The target is the VRR-NUC domain-containing protein of Negativicoccus succinicivorans.

Target sequence: MIDERDVERYLIKECEKRGWLCWKFVSPGRRGVPDRIVIRPGAVAFVEVKRKGGRVSPLQLRRIDELTRRGVAARVVKTKGDIDEMIREWESRDEV

Starting nanobody, numbered sequentially along the chain: EVQLVESGGGLVQAGGSLRLSCVASGIISSANQMAWYRQPPGNERDWVATILFEDTAYADSVKGRFTVSRDNAKNTLYLQMNSLEPEDTATYYCWDSSRFIWGQGTLVTVSS

Modelled complex:
């Protein structure tokens, strides 16, 4: 079973390979915000890390909508594959 | 670039049902958060339903009547709308939050 820490560790390593910052994000007094902020040249994205089989709560879904409606990237990842797909999408967009 | 095209709207009597489709021109996966919004005439665009992985959320006004689902093999998001009410009259939009794109919308009119 891949737990949340394994997924988070993979995200951190993949960011480090690329020279991207991957910082823990907290907003005191506001629940459901994504766990991580990923900063790469010209872009910022929020990332919520879950274990495989973990649920994304309605509040977390709303937080992601709030961010993306304002043009800020926000994603949920549960597996290494989810992270690979997400990064592929980001790098494809950056090449424009 | 990915485009979203909604379909399935139309005129329906109160109590009726419609199924909306949103077809993406590119690949969507369960990791792409997708949503339905609606814009009633003369009003702002309101959130209706969201799907991400196996998880869904609904606006209180549509809970129990609307069901969001998707078929990733067909790159299609669905909204099943049952027990329609005149207040459901709106243009319905598909939103891909991973790519920041809207569809063009499909009009649903519910008559008394």
């Amino acid at each position: 079973m891949i737990d949340e820490r394994d997924v988070e560790r993979y995200l951190i390593k993949e960011c480090e390979k690329r020279g991207w910052l991957c910082w823990k994000f907290v907003s005191p007094g506001r629940r459901g915000v994504p766990d991580r902020i990923v900063i790469r040249p010209g872009a910022v994205a929020f990332v919520e890390v879950k274990r495989k089989g973990g649920r994304v709560s309605p509040l977390q879904l709303r937080r992601i909508d709030e961010l993306t409606r304002r043009g800020v990237a926000a994603r949920v990842v549960k597996t290494k594959g989810d992270i690979d797909e997400m990064i592929r999408e980001w790098e494809s967009r950056d090449e424009v | 670039e990915v485009q979203l095209v909604e379909s399935g709207g139309g005129l329906v009597q109160a109590g009726g049902s419609l199924r909306l489709s949103c077809v993406a021109s590119g690949i969507i996966s369960s990791a792409n958060q997708m949503a339905w919004y609606r814009q009633p005439p003369g009003n702002e665009r309101d959130w209706v339903a969201t799907i991400l992985f196996e998880d869904t959320a609904y606006a209180d006004s549509v809970k129990g009547r609307f069901t969001v689902s998707r078929d990733n093999a067909k790159n299609t998001l669905y909204l099943q709308m049952n027990s329609l009410e005149p207040e459901d009259t709106a243009t319905y939009y598909c939103w891909d939050s991973s790519r920041f794109i809207w569809g063009q919308g499909t009009l649903v009119t519910v008559s008394s």

All structures and binding outcomes here are predictions from modeled complexes, not measurements.

## Step 1: Ser97

Does S97F enhance affinity over the starting design? No, predicted affinity is greatly diminished. In CDR3, Ser97 rests against the target's Thr68. Phenylalanine also reaches Ile64 and Asp65 on that helix, but the binder's Gln33, Thr50 and Trp95 each lose a contact, suggesting crowding. The parent sequence, our best so far, changes only when a variant beats it.

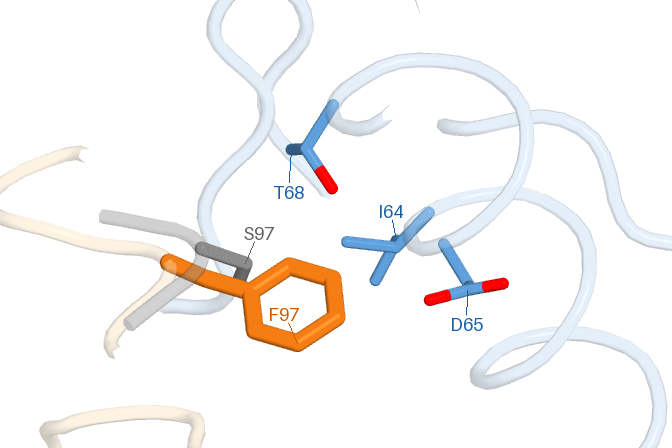
S97F, old side chain gray and new orange, with the target's Ile64, Asp65 and Thr68 in blue. Dashes in these pictures mark polar contacts in a single prediction; the text follows the consensus of the predictions, so the two can differ.

## Step 2: Ala31

Does A31P improve or worsen binding? Neither; the prediction looks neutral. Alanine and proline both merely graze the target from CDR1, near its Asp82. The binder's Ser29, Gln33 and Leu52 each lose a contact, at no apparent cost.

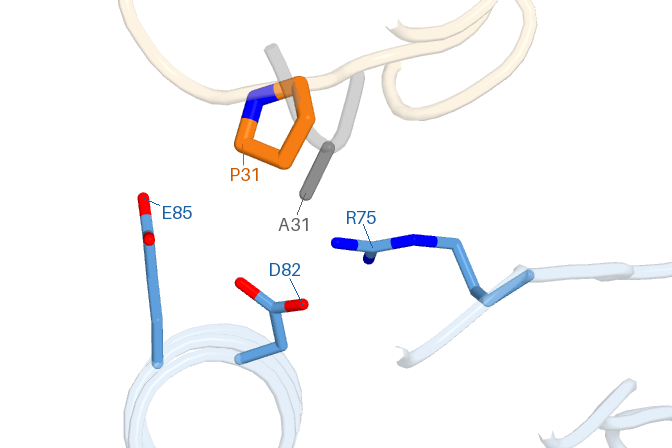
A31P with the target's Arg75, Asp82 and Glu85.

## Step 3: Ser97

Is the S97R variant a stronger binder? No, it is predicted to be far weaker. Arginine trades the target's Thr68 for a salt bridge to Asp65, while the binder's Gln33 loses its hold on that helix. Even with a complementary charge, a long side chain seems not to fit.

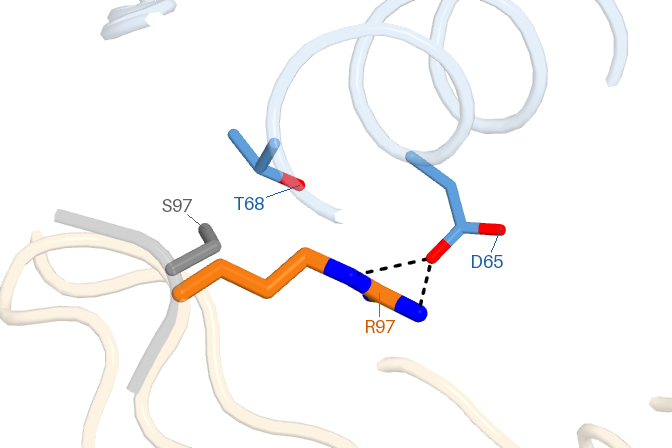
S97R with the target's Asp65 and Thr68.

## Step 4: Asn32 and Asp55

With N32D and D55L, is binding tightened or loosened? Loosened, by the look of the model. The binder's Asp32 gains a salt bridge to the target's Arg75. In CDR2, however, Leu55 offers only nonpolar contact, where aspartate pairs with the target's Arg55 and Lys78 and hydrogen-bonds to the Val56 backbone. That loss may dominate, though neither substitution is tested alone.

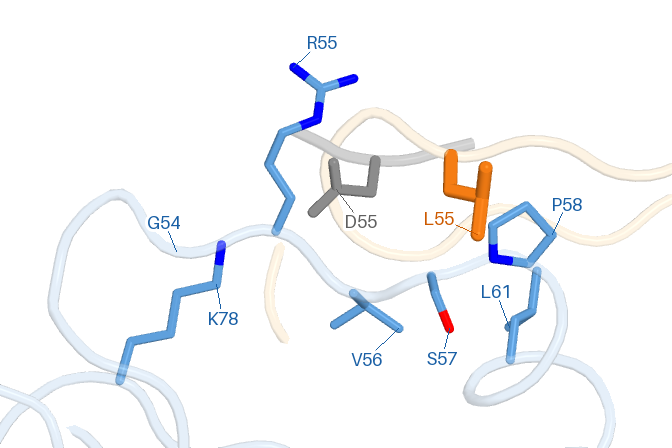
D55L with target residues including Arg55, Val56 and Lys78.

## Step 5: Ser97 and Arg99

Do S97T and R99I together enhance affinity? No, predicted affinity is diminished. Threonine keeps serine's contact with the target's Thr68, and position 99 stays marginal. The binder's residue 98 loses its backbone hydrogen bond to the target's Arg93. Either threonine's extra methyl or the lost positive charge could be responsible.

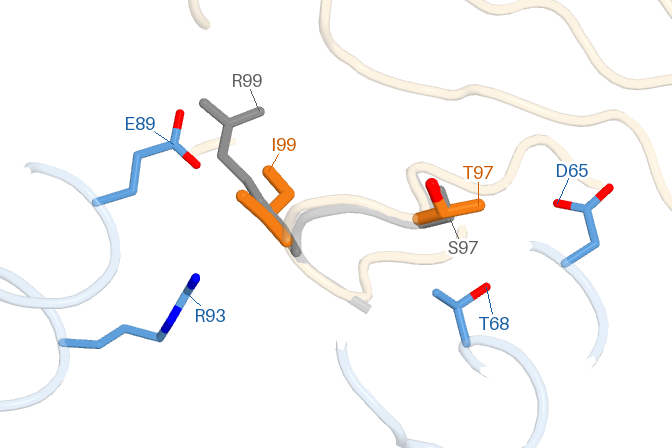
S97T and R99I with the target's Asp65, Thr68, Glu89 and Arg93.

## Step 6: Ser98

Does S98A improve or worsen binding? It improves predicted binding, and joins the parent sequence. Like serine, alanine lies against the target's Arg75 and hydrogen-bonds through its backbone to Arg93. These unchanged contacts don't explain the gain; perhaps it helps to shed a hydroxyl that has no target partner.

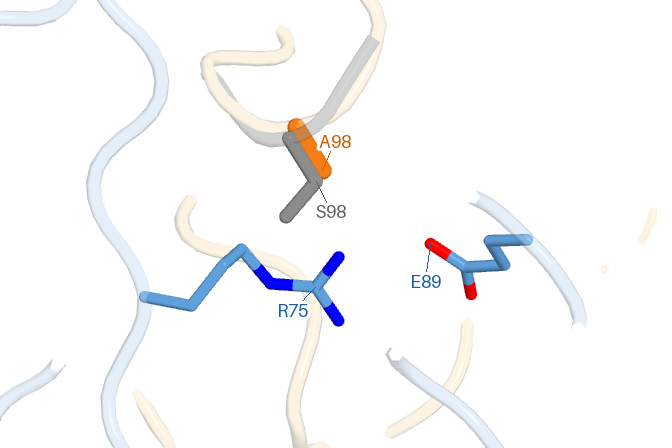
S98A with the target's Arg75 and Glu89.

## Step 7: Asp55 and Arg99

Is the variant with D55Y and R99D a stronger binder? No, it is predicted to be far weaker, and cannot be reliably placed on the target. It gives up the aspartate that pairs with the target's Arg55 and Lys78, and reverses the charge at binder position 99. Either could hurt, but there are no trustworthy new contacts to read.

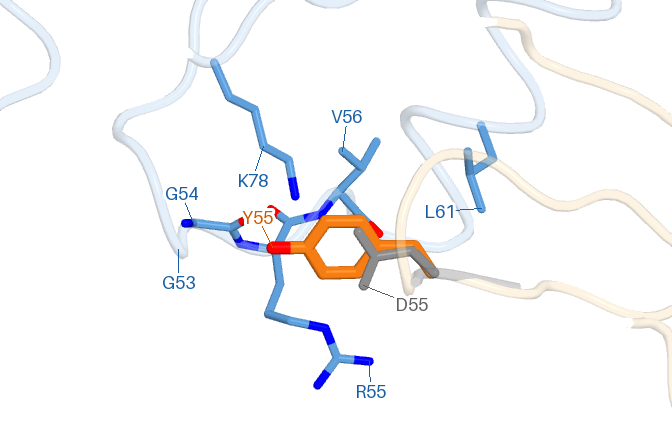
D55Y laid onto the parent's pose, with target residues including Arg55, Val56 and Lys78.

## Step 8: Asn32

With N32H, is binding tightened or loosened? Tightened, according to the model, so His32 is carried forward. Asparagine only skims the target's Glu85 and Glu89, whereas histidine leans on Glu89 and hydrogen-bonds to it. A polar ring that can donate a hydrogen bond appears to suit this acidic stretch of helix.

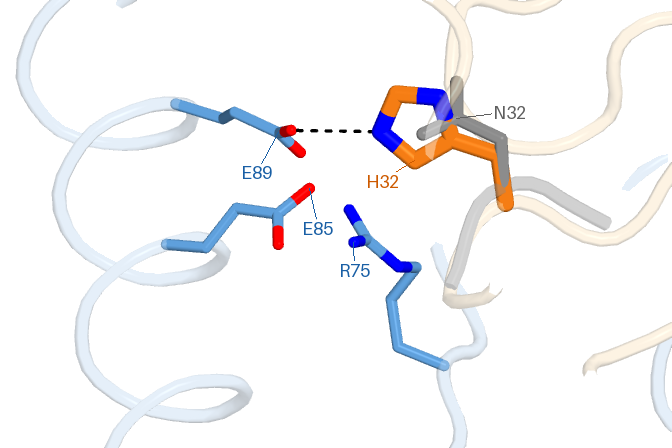
N32H with the target's Arg75, Glu85 and Glu89.

## Step 9: Ala31 and His32

Do A31V and H32F enhance affinity? No, the computed affinity falls. Valine stays as peripheral as alanine, while phenylalanine cannot make histidine's hydrogen bond to the target's Glu89 and finds no lasting contact. That is a plausible cause, although valine may contribute.

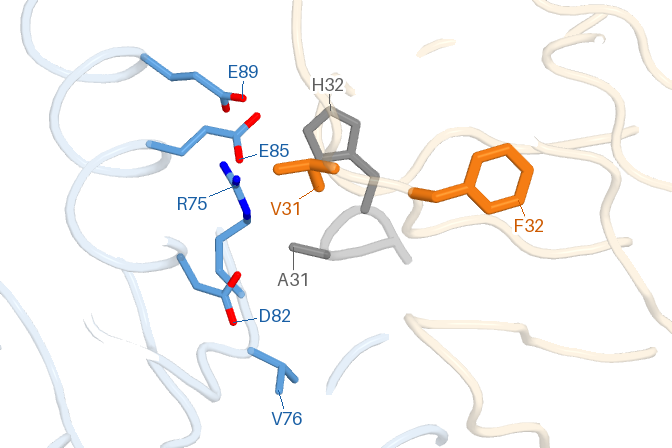
A31V and H32F with target residues including Arg75, Glu85 and Glu89.

## Step 10: Phe53

Does F53Y improve or worsen binding? Neither, in the prediction. Tyrosine keeps this CDR2 ring against the target's Val76, Lys78 and Asp82, and adds hydrogen bonds to Asp82 and the Val76 backbone. These may only repay the cost of taking the hydroxyl out of water.

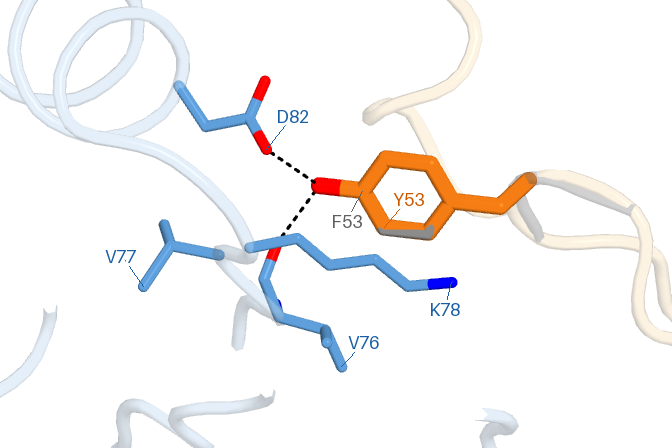
F53Y with the target's Val76, Val77, Lys78 and Asp82.

## Step 11: Gln33

Is the Q33F variant a stronger binder? No, it is expected to be weaker. Phenylalanine still touches the target's Leu61 and Ile64, but forfeits glutamine's hydrogen bonds to Asp65 and the Leu61 backbone. The binder's Trp47, Thr50 and Ala57 also lose contacts. A bulky nonpolar ring probably sits poorly against the charged Asp65.

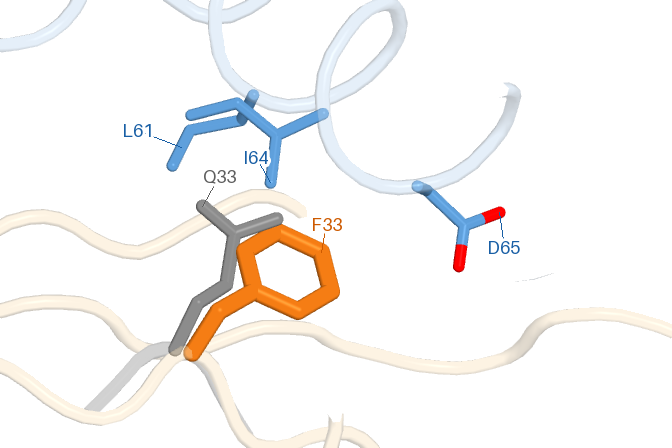
Q33F with the target's Leu61, Ile64 and Asp65.

## Step 12: Ser29 and Phe53

With S29H and F53P, is binding tightened or loosened? Greatly loosened, the model suggests. Histidine drops serine's hydrogen bond to the target's Glu85, and proline keeps none of the ring's contacts with Val76, Lys78 and Asp82. Proline may also distort CDR2, but the two substitutions cannot be separated.

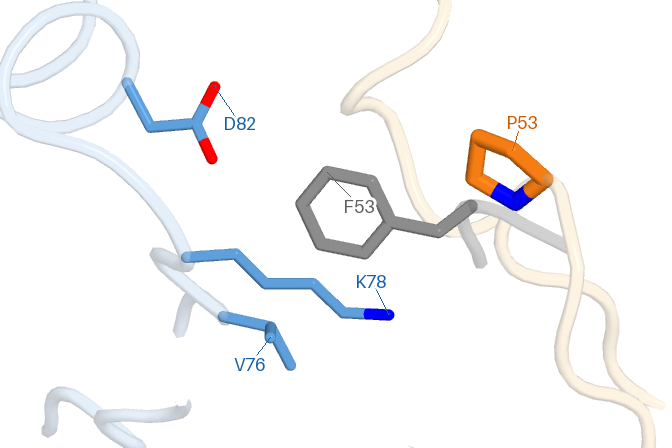
F53P with the target's Val76, Lys78 and Asp82.

## Step 13: Ser29 and Phe53

Do S29N and F53H enhance affinity? No, predicted affinity is diminished. Asparagine preserves the hydrogen bond to the target's Glu85, while histidine retains only Lys78 of phenylalanine's three partners. Suspicion therefore falls on the smaller, more polar ring, without proof.

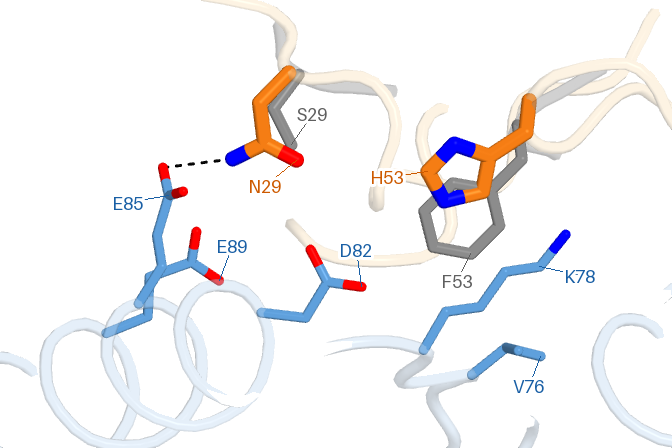
F53H and S29N with target residues including Val76, Lys78, Asp82 and Glu85.

## Step 14: Gln33

Does Q33S improve or worsen binding? Neither; modeled binding is about the same. Serine loses glutamine's hydrogen bonds and only brushes the target's Ile64 and Asp65, while the binder's Thr50 and Ala57 gain contacts on that helix. Those bonds thus seem dispensable, and Q33F more likely suffers from its bulk or nonpolar character.

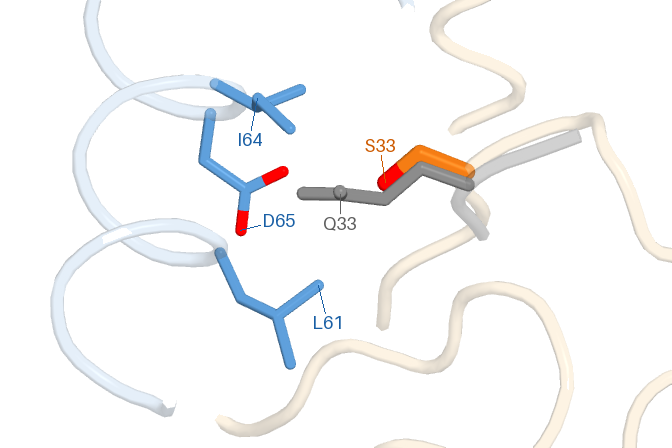
Q33S with the target's Leu61, Ile64 and Asp65.

## Step 15: Ala57 and Phe100

Is the variant with A57D and F100R a stronger binder? Yes, it is predicted to be stronger, and both substitutions enter the parent sequence. Aspartate keeps alanine's contact with the target's Pro58. In CDR3, arginine covers the target's Thr68, Gly71, Val72 and Ala73 as phenylalanine does, and its polar tip adds a hydrogen bond to the Gly71 backbone.

The binder's Tyr37 and Ser97 gain hydrogen bonds to the target's Asp65, although its Thr50 loses one and its Asp55 lets go of the target's Lys78. Neither substitution can claim the credit alone.

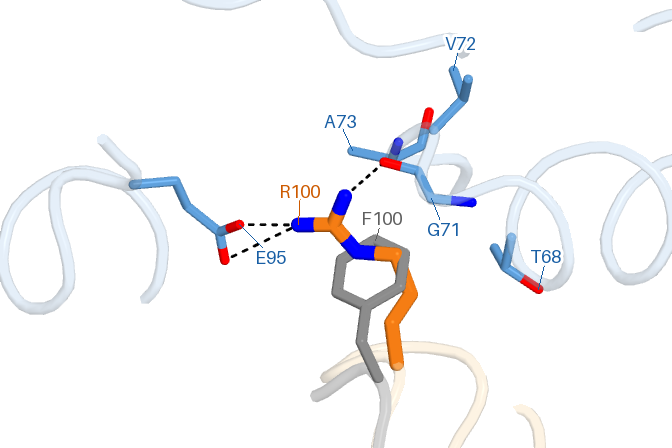
F100R with the target's Thr68, Gly71, Val72, Ala73 and Glu95.

## Step 16: Ala31

With A31Q, is binding tightened or loosened? Seemingly neither, in the model. Glutamine reaches where alanine hardly does, hydrogen-bonding to the target's Arg75, Glu85 and Asp82 backbone. Fixing a flexible polar side chain in place may cost as much as those bonds return.

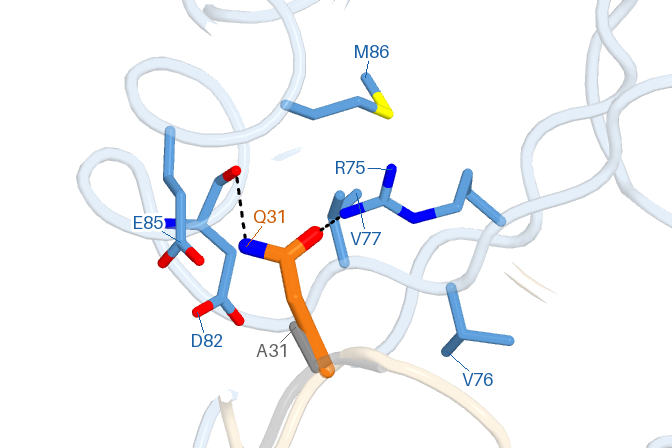
A31Q with target residues including Arg75, Asp82 and Glu85.

## Step 17: Thr56

Does T56E enhance affinity over the parent sequence? No, predicted affinity is comparable. Both side chains at this CDR2 position have only glancing contact with the target's Leu61, so the new charge probably faces water.

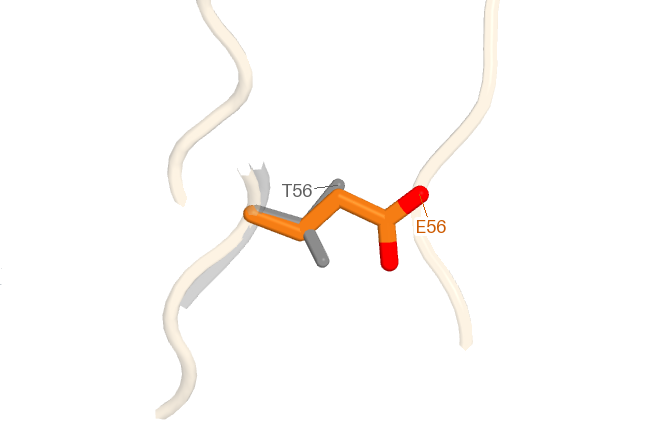
T56E, with no target residue close enough to be drawn.

## Step 18: Phe53 and Glu54

Do F53L and E54D improve or worsen binding? They worsen predicted binding greatly. Leucine keeps the target's Lys78 but loses Val76 and Asp82, while neither acid at binder position 54 holds a steady contact. Losing the flat ring is the likelier cause, though E54D could alter the loop's shape.

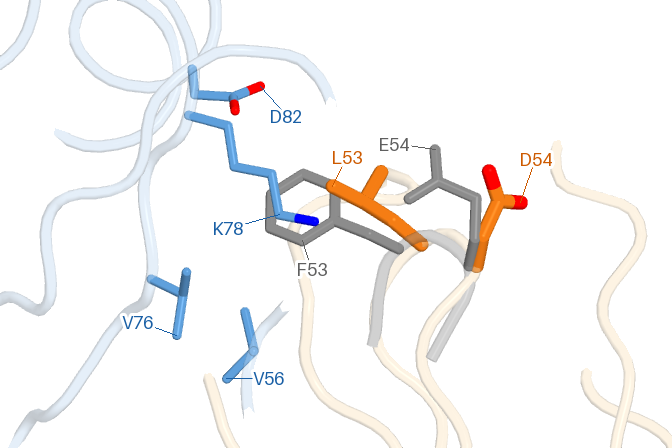
F53L and E54D with the target's Val56, Val76, Lys78 and Asp82.

## Step 19: Leu52

Is the L52V variant a stronger binder? No, it is predicted to bind about as well. Valine meets the same nonpolar target patch as leucine, formed by Val56, Leu61 and Val76, which apparently accepts either size.

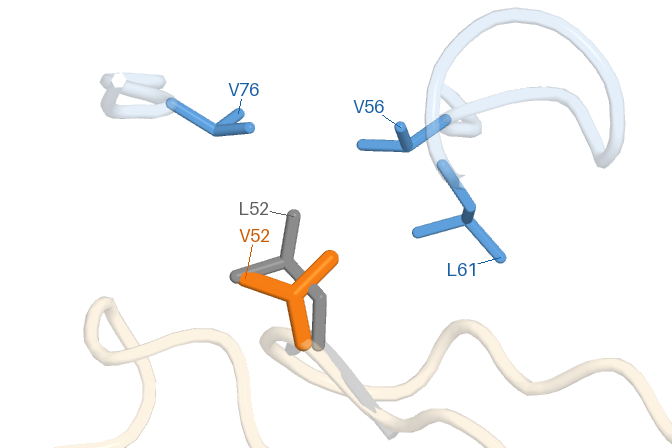
L52V with the target's Val56, Leu61 and Val76.

## What this target wants

The best design carries N32H, A57D, S98A and F100R. It is predicted to bind far better than the start, and its interface is modeled with confidence.

Final sequence: EVQLVESGGGLVQAGGSLRLSCVASGIISSAHQMAWYRQPPGNERDWVATILFEDTDYADSVKGRFTVSRDNAKNTLYLQMNSLEPEDTATYYCWDSARRIWGQGTLVTVSS

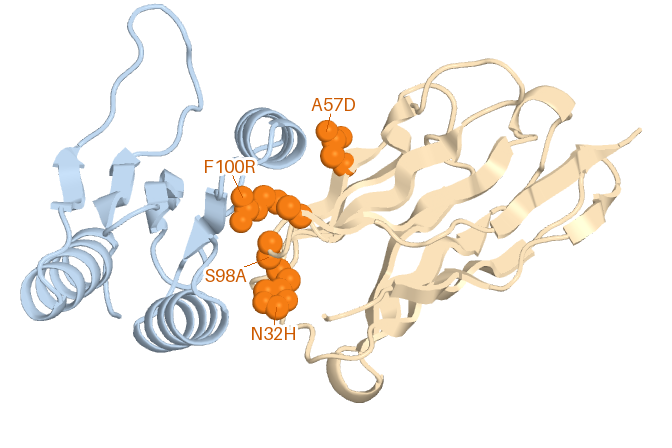
The final complex, target pale blue and binder pale orange, with side chains that differ from the start as orange spheres.

In CDR2, the predictions favor leucine or valine at 52 against the target's nonpolar patch, and phenylalanine or tyrosine at 53 across the target's Val76, Lys78 and Asp82. They also favor keeping aspartate at 55 beside the target's Arg55, though it is only ever replaced alongside another substitution.

In CDR1, they favor histidine at 32 for the target's Glu89, and glutamine or serine at 33. In CDR3, they favor serine at 97, alanine at 98, and arginine at 100, tested together with aspartate at 57. The binder's Tyr37, Trp95 and Trp102, never varied, all meet the target's Arg69.

The predictions argue against bulk at binder position 97, phenylalanine at 33 and, less directly, proline, histidine or leucine at 53. Extra contacts alone are no guarantee: new hydrogen bonds at 31 and 53 leave predicted binding about where it is.